What a DUF1828 domain asks of a small binder

The binder covers a patch made of two helices and the loops beside them. The patch is mixed: greasy side chains sit close to acidic and basic ones, and a glycine-rich loop leaves some of its backbone exposed. The target is a DUF1828 domain-containing protein from Flavonifractor sp. An82, and the binder is a minibinder of 71 residues.

Target sequence: MKRGSLMKSTDMKIVEIAEAQGWGVSIIDGEYEFETYSPAGEDFIFSIPTNDDPSYVVGSIINYADSFDVDEHVELWIGGRGQNGIPSSIRELVEDAEEIKSMLDDLAEAMRKLVHKEW

Starting design: MKYLLRVRLAKVGGEWDVTATTVPSDAPYARDYTEEDAEQFARDLQEEMNENMTDREIRIVQKYARRLARQ

Backbone model:
């Protein structure tokens, strides 16, 4: 896959779906790295291990998205307010984190459709 | 040396009172806070909490304050 081989059809669909949703996708050290920006400009990144069976990658994406807790995200970043694109108000932090959750939920829904279609 | 902010919340006469101090930390989100930074952080947070903060937002701030008090 990394050395001039074409991606398998399902791996290519995972990447194409994520990119169509606005995520940047890279493969770094055996992990898919998904990156997007929140409306406030937060650089949001998460990683999913690659797998020979792409259904595990899809399942891991869905699980990550479903487990993302907006309030926990805000709680972690209150101390960093006003730095690196992090909003300076609690209201803005919550709003921004809600948009990240929405982007993750959209990605998970697209992945569920892929599961239904392929498996 | 990096720091987290230990935040204390009290409700006094219907208003929130917020104080903060620096606590040494090696957590990845610890920063080069001074005590003056902690005072400004507390003043800004106090102002925000006493304006139009929702119950959800207050709960998040309370959880943040409790988590750091435990650590």
């Amino acid at each position: 896959m990394k050395r001039g081989s074409l991606m398998k059809s399902t791996d290519m669909k995972i990447v194409e779906i994520a990119e169509a949703q606005g995520w940047g996708v890279s493969i770094i050290d055996g992990e898919y790295e998904f990156e997007t920006y929140s409306p406030a400009g937060e650089d949001f990144i998460f990683s999913i291990p690659t797998n020979d069976d792409p259904s595990y990658v899809v399942g891991s994406i869905i699980n990550y998205a479903d487990s993302f807790d907006v309030d926990e995200h805000v709680e972690l970043w209150i101390g960093g307010r006003g730095q690196n694109g992090i909003p300076s108000s609690i209201r803005e932090l919550v709003e921004d984190a809600e948009e990240i959750k929405s982007m993750l939920d959209d990605l998970a829904e697209a992945m569920r459709k892929l599961v239904h279609k392929e498996w | 040396m990096k720091y987290l902010l230990r935040v204390r919340l009290a409700k006094v006469g219907g208003e929130w009172d917020v104080t903060a101090t620096t606590v040494p930390s090696d957590a990845p989100y610890a920063r080069d806070y001074t005590e003056e930074d902690a005072e400004q952080f507390a003043r800004d947070l106090q102002e925000e909490m006493n304006e139009n903060m929702t119950d959800r937002e207050i709960r998040i701030v309370q959880k943040y304050a409790r988590r750091l008090a435990r650590q």

The first target helix contributes Asp71, Val74, Glu75, Leu76 and Ile78. The loop after it brings Gly79, Gly80, Arg81 and Gln83, and the second helix begins near Ile90 and Arg91. The starting binder meets this patch with two helices and a loop. Its Ile60 rests on Asp71, Val74 and Glu75, its Val61 on Ile90, and its Phe41 on Ile78 and Gly79. Its Glu48 pairs with Arg81, its Arg56 with Asp71 and Glu98, its Glu57 with Arg91, and its Arg67 with Glu75. Both the structures and the effects on binding described here are computed by a structure prediction model that judges the interface; none has been measured.

What happens with Leu45Lys, on the binder's first helix, near the target's Arg81 and Ile90?
Prediction: this design ranks worse, and the starting design stays the running best. Leu45 makes only slight contact with Arg81 and Ile90, and the model does not place Lys45 with confidence. A likely reason is charge, since lysine brings a positive group close to the positive Arg81.

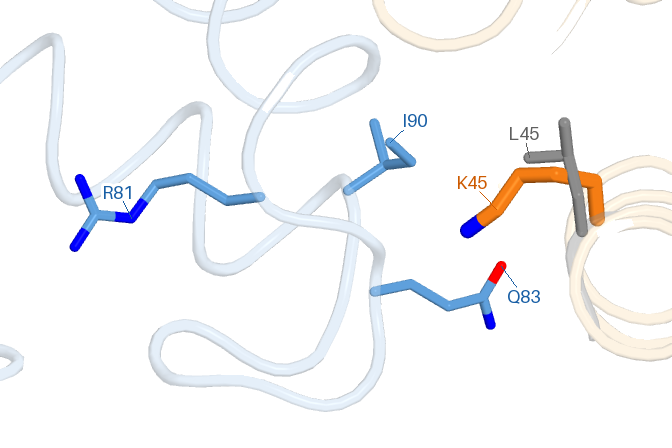
Close-up of Leu45Lys near the target's Arg81, Gln83 and Ile90, with the old side chain gray, the new one orange and the target blue. In every panel, a dashed line is a polar contact in that particular model; the description keeps to bonds found in a majority of the models.

What does Met53Ala do, in the loop between the binder's two helices?
Prediction: the mutation is advantageous, and this design becomes the running best. Met53 lies against the target's Ile90, while the much smaller Ala53 only grazes Arg91. The contacts do not explain the gain, because the design ranks better while touching less at this position.

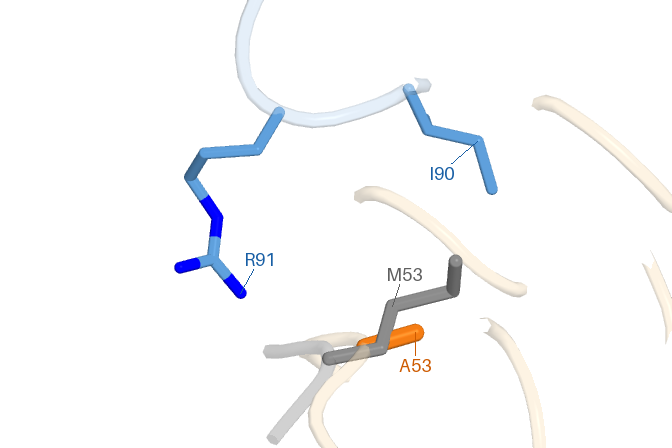
Close-up of Met53Ala near the target's Ile90 and Arg91.

How does the target's Ile90 respond to Val61Met, on the binder's second helix?
Prediction: the mutation is strongly damaging, and the running best is unchanged. Val61 sits against Ile90, but the position of Met61 is uncertain. Perhaps the longer, more flexible side chain is too big for a space that valine fills.

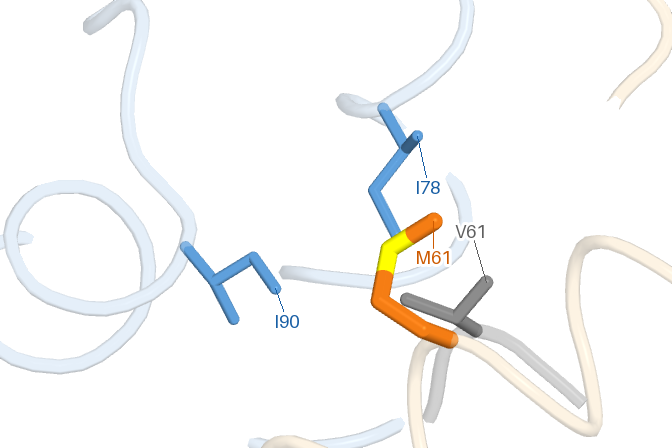
Close-up of Val61Met near the target's Ile78 and Ile90.

Can a charge replace a greasy side chain in Ile60Lys, one position earlier on the same helix?
Prediction: this design ranks far worse and is not carried forward. Ile60 covers Asp71, Val74 and Glu75, whereas Lys60 has no reliable placement. Two of those neighbors are acidic, yet a positive charge is not favored here. The cost of burying it beside Val74 may outweigh any attraction.

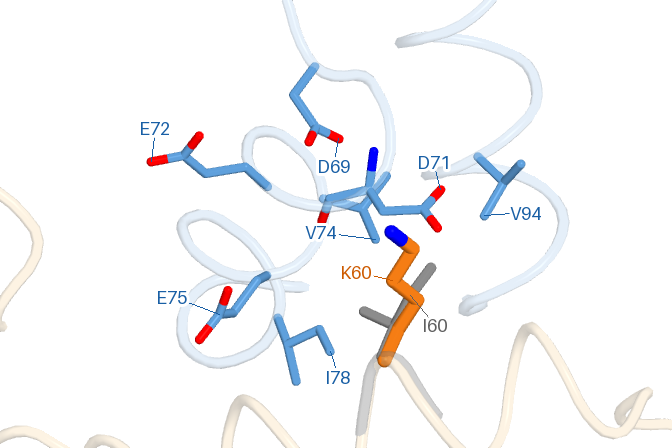
Close-up of Ile60Lys, laid onto the earlier design's pose, near the target's Asp71, Val74 and Glu75.

What if Val61Leu + Arg67Met change two positions on the second helix, one facing Ile90 and the other Glu75?
Prediction: binding is weaker, and the running best stays as it was. Val61 loses its clear contact with Ile90, and Arg67 loses its salt bridge with Glu75; neither new side chain is placed confidently. Methionine has no charge to offer Glu75, which probably contributes, but the pair cannot show how much each mutation matters.

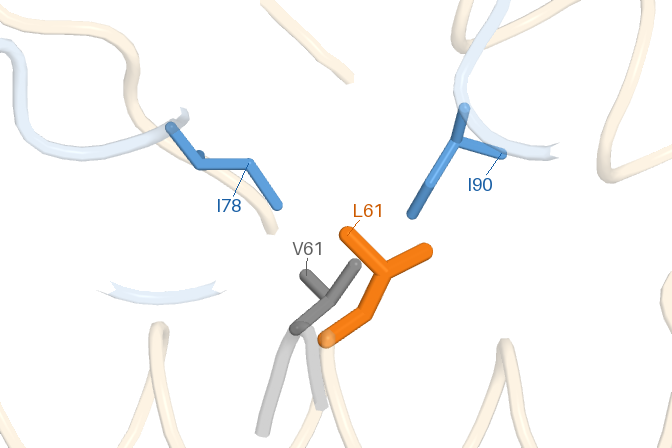
Close-up of Val61Leu near the target's Ile78 and Ile90.

Is a slightly smaller greasy side chain enough in Ile60Val?
Prediction: the design ranks worse, so Ile60 is kept. Val60 touches the same three target residues as before: Asp71, Val74 and Glu75. The list of contacts therefore does not account for the drop. One possibility is that valine, being smaller, fills the space less completely.

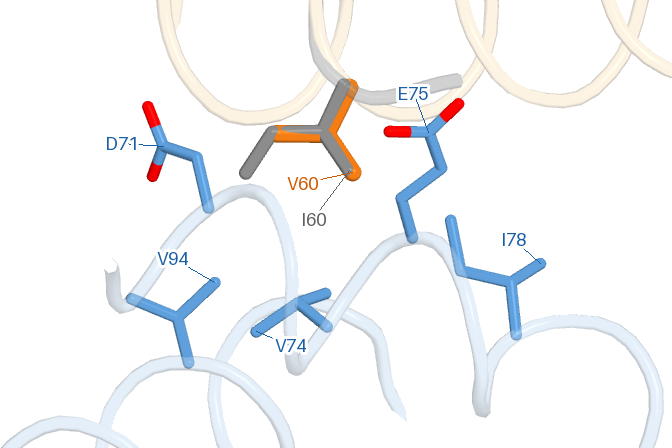
Close-up of Ile60Val near the target's Asp71, Val74 and Glu75.

What becomes of the loop and first helix with Tyr33Leu + Phe41Val + Glu48Leu?
Prediction: the combination is highly damaging, and the running best does not change. Tyr33 uses its side chain to hydrogen-bond to the backbone of Gly79, Phe41 covers Ile78, Gly79 and Arg81, and Glu48 forms a salt bridge with Arg81. None of the three replacements has a confident placement. Losing the negative charge opposite Arg81 is a plausible part of the cost, though the three effects cannot be separated.

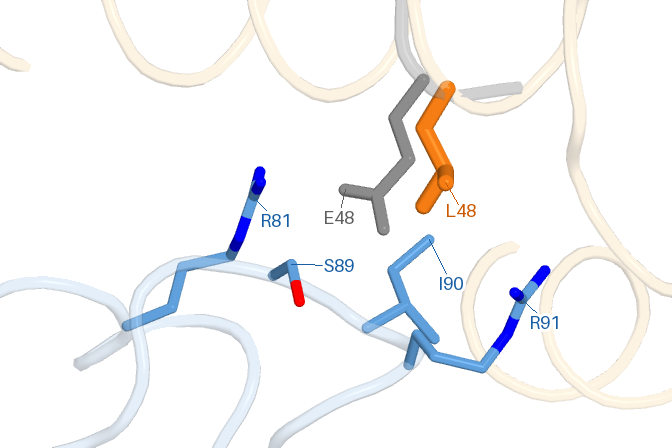
Close-up of Glu48Leu, laid onto the earlier design's pose, near the target's Arg81, Ser89, Ile90 and Arg91.

What do Leu5Pro + Arg31Val + Lys63Arg do, spread over the first strand, a loop and the second helix?
Prediction: predicted binding is stronger, and all three mutations pass into the running best. Pro5 settles on Gly79, which Leu5 only grazes, and neighboring Leu4 now reaches that glycine too. Val31 rests on Gln83, where Arg31 has only a marginal contact. Arg63 forms a salt bridge with Glu75, while Lys63 lies against it without one. That charge pairing may help, but the gain belongs to the set.

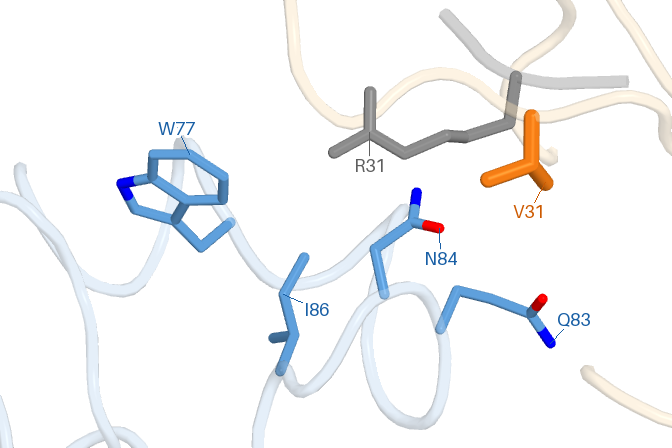
Close-up of Arg31Val near the target's Trp77, Gln83, Asn84 and Ile86.

Can the first helix and its neighbor be refitted with Phe41Gln + Leu45Phe + Val61Thr?
Prediction: the design ranks far worse, and the running best stands. The whole pose shifts. Gln41 leaves Ile78, Gly79 and Arg81 for Ile86, Phe45 spreads over Ser88, Ser89 and Ile90, and Thr61 keeps only weak contact with Ile78 and Ile90. New contacts appear from Met49 and Arg56, but those of Leu4 and Pro5 with Gly79 are lost. Swapping greasy side chains for polar ones at 41 and 61 may weaken the greasy core, though no single mutation can be blamed.

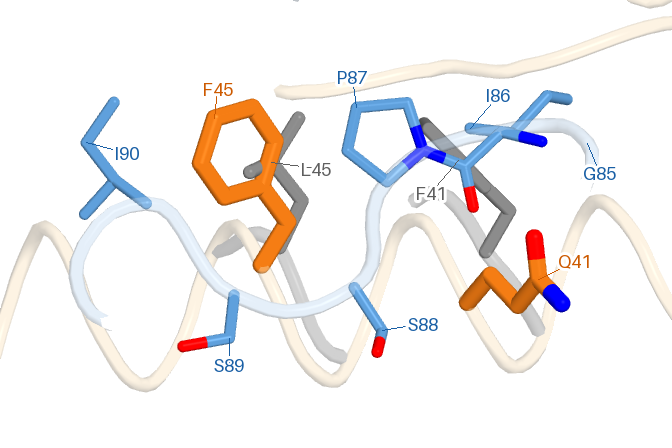
Close-up of Phe41Gln and Leu45Phe near the target's Ile86, Ser88, Ser89 and Ile90, with the old binder laid onto the new pose.

How does the glycine loop take Tyr29Asp + Tyr33Arg, with Arg59Ala added on the second helix?
Prediction: the combination is advantageous, and this design is the new running best. Tyr29 hydrogen-bonds to the backbone of Leu76. Asp29 instead bonds through its side chain to the backbone of Gly79 and through its own backbone to Gly80, while still touching Leu76 and Trp77. Arg33 keeps the side-chain hydrogen bond to Gly79 that Tyr33 makes, and Pro28 gains contact with Trp77. Position 59 has no steady target contact before or after. A compact polar side chain seems to suit the exposed loop backbone, but the three mutations are not tested apart.

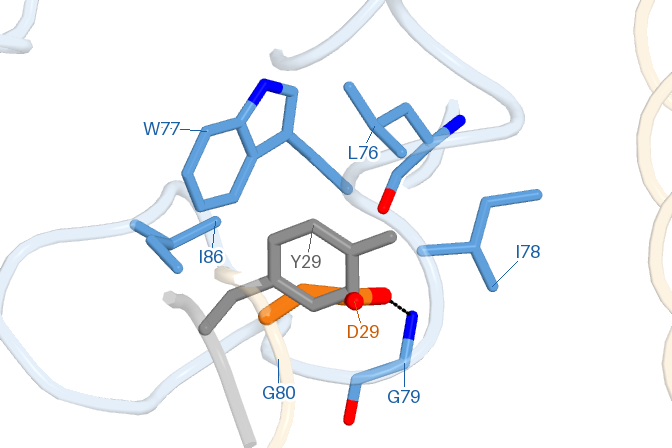
Close-up of Tyr29Asp near the target's Leu76, Trp77, Gly79 and Gly80.

Does one extra carbon matter in Asp29Glu, when Glu48Ser is made alongside it?
Prediction: this design ranks far worse, leaving the running best in place. Glu29 keeps its contact with Leu76 but loses Trp77 and both hydrogen bonds to the glycine loop. Ser48 still bonds to the backbone of Ile90, but the salt bridge with Arg81 is gone. Serine carries no charge to pair with that arginine, which may explain part of the loss; the share of each mutation is unknown.

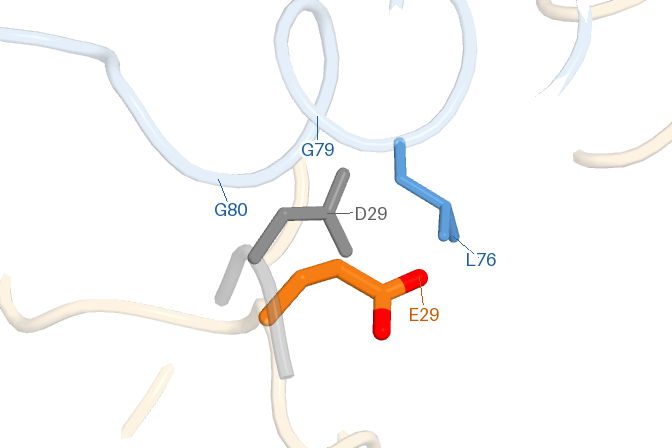
Close-up of Asp29Glu near the target's Leu76, Gly79 and Gly80, with the old binder laid onto the new pose.

What does Arg67His change at the end of the second helix that faces Glu75?
Prediction: predicted binding is weaker, and Arg67 is retained. Arg67 forms a salt bridge with Glu75 and also hydrogen-bonds to its backbone, while His67 only brushes against it. Histidine is shorter and often uncharged, so it is probably a poorer partner for an acidic residue. Some contacts of Pro28 and Asp29 disappear as well.

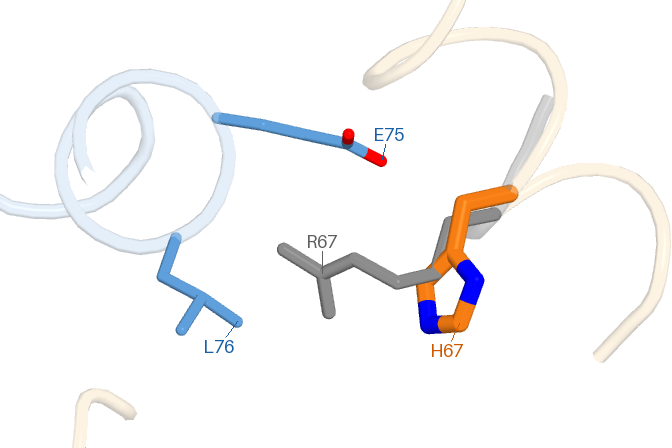
Close-up of Arg67His near the target's Glu75 and Leu76.

Can mutations away from the interface matter, as in Arg8Thr + Glu15Arg on the binder's strands?
Prediction: the pair is advantageous, and both mutations join the running best. Neither position has a steady target contact, before or after. The contacts therefore offer no explanation, and the two mutations cannot be told apart.

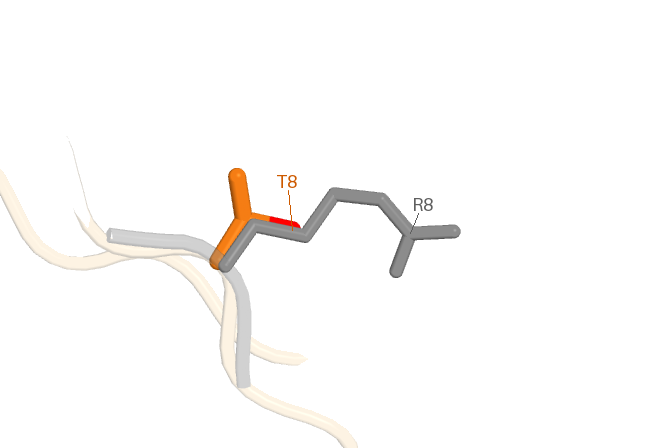
Close-up of Arg8Thr, with no target residue close enough to be drawn.

What about Val12Arg + Asp17Tyr + Glu47Arg, three more positions without steady target contact?
Prediction: the design ranks worse and is set aside. Again, no contact at these positions accounts for the result. Being away from the target does not make a position neutral in these predictions.

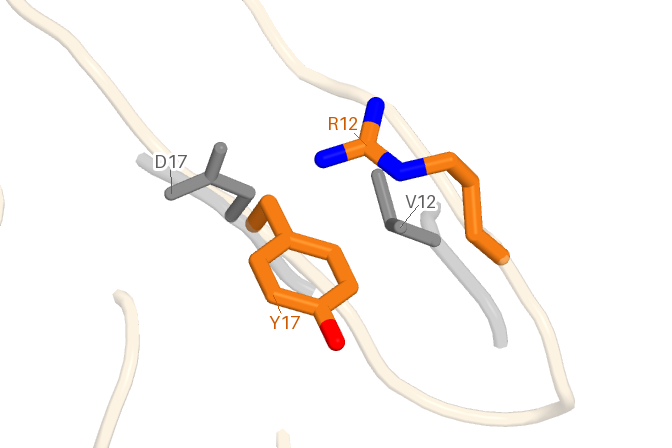
Close-up of Val12Arg and Asp17Tyr, with no target residue close enough to be drawn.

How does the patch respond to Arg33Gln + Phe41Ser + Glu48Pro?
Prediction: the combination is severely damaging, and the running best is kept. Gln33 loses the hydrogen bond to Gly79, Ser41 only skims Arg81, and Pro48 retains Ser89 but gives up the salt bridge with Arg81 and the bond to Ile90. Pro28 and Asp29 also lose contacts. Serine is too small and polar to replace the broad greasy surface of phenylalanine, a likely contributor among three changes made together.

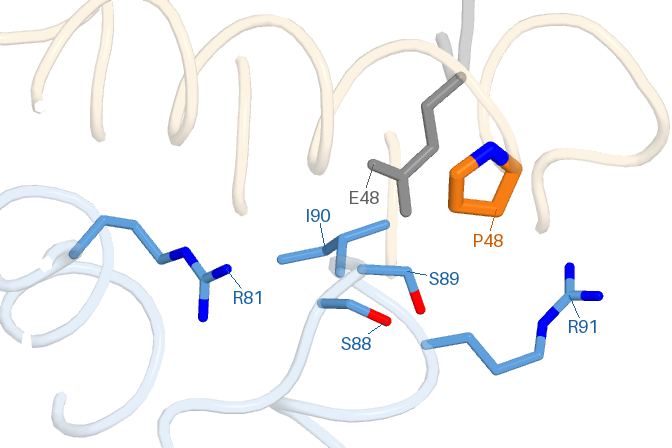
Close-up of Glu48Pro near the target's Arg81, Ser88, Ser89, Ile90 and Arg91.

What do Pro5Gln + Asp29Met + Ile60Phe do across the strand, the loop and the second helix?
Prediction: this design ranks far worse, and the running best stays. Gln5 has no steady contact, and Met29 touches Leu76 but loses both hydrogen bonds to the glycine loop. Phe60 still covers Asp71 and Val74, yet trades Glu75 for Val94. Methionine's side chain cannot replace the polar one of aspartate, which may be part of the problem, but the result belongs to all three.

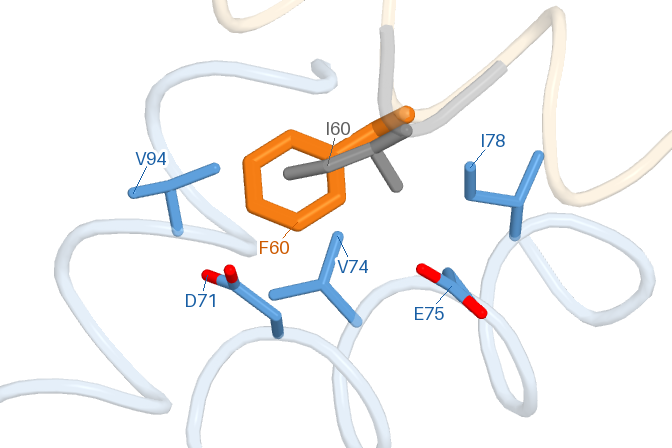
Close-up of Ile60Phe near the target's Asp71, Val74, Glu75 and Val94.

The overall best is therefore the design that carries Leu5Pro, Arg8Thr, Glu15Arg, Tyr29Asp, Arg31Val, Tyr33Arg, Met53Ala, Arg59Ala and Lys63Arg. It ranks far better than the starting design, and the model is confident in its interface, though whether it really binds is unknown.

Best design: MKYLPRVTLAKVGGRWDVTATTVPSDAPDAVDRTEEDAEQFARDLQEEMNENATDREIAIVQRYARRLARQ

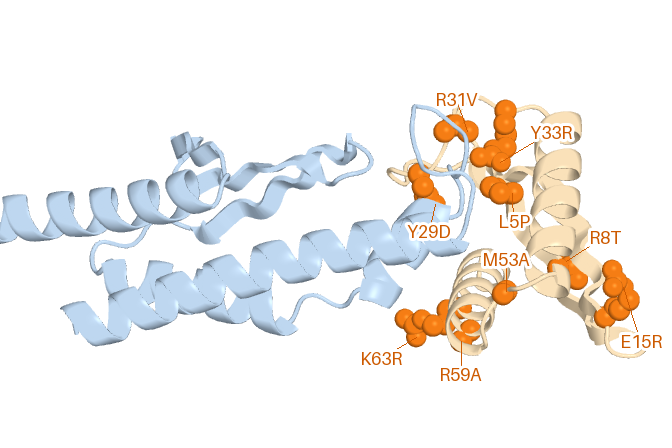
The whole complex, with the target pale blue, the binder pale orange and the side chains that differ from the start shown as orange spheres.

What does this target want from a binder? The predictions favor a greasy center on the second helix. Position 60 does best with isoleucine: valine and lysine each rank worse alone, and phenylalanine does so in a combination. Position 61 favors valine over methionine, with leucine and threonine also found in weaker combinations. On the first helix, Phe41 covers Ile78, Gly79 and Arg81, and every combination that replaces it ranks far worse. Leu45 is favored over lysine; phenylalanine there is tested only among other changes.

Around that center, charges should match their partners. Keep an arginine at 67 for Glu75, where histidine alone is predicted to be weaker. Arg63 adds a second partner for the same glutamate, within a helpful set. Glu48 faces Arg81, and all three combinations that remove it rank far worse. Arg56 and Glu57 also form salt bridges, but neither is tested by mutation.

At the glycine loop, the predictions favor a short, polar aspartate at 29 and a side chain at 33 that can hydrogen-bond to Gly79, as both tyrosine and arginine do. Pro5 and Val31 add contacts nearby. The evidence for all four comes from combinations, so it is suggestive only.

What should be avoided is a lysine at 45 or 60, a longer side chain in place of Val61, and the loss of charge at 67. Two cautions remain: Met53Ala helps while giving up contact, and mutations far from the target move the predictions both ways. Contacts are a useful guide here, but not a complete one.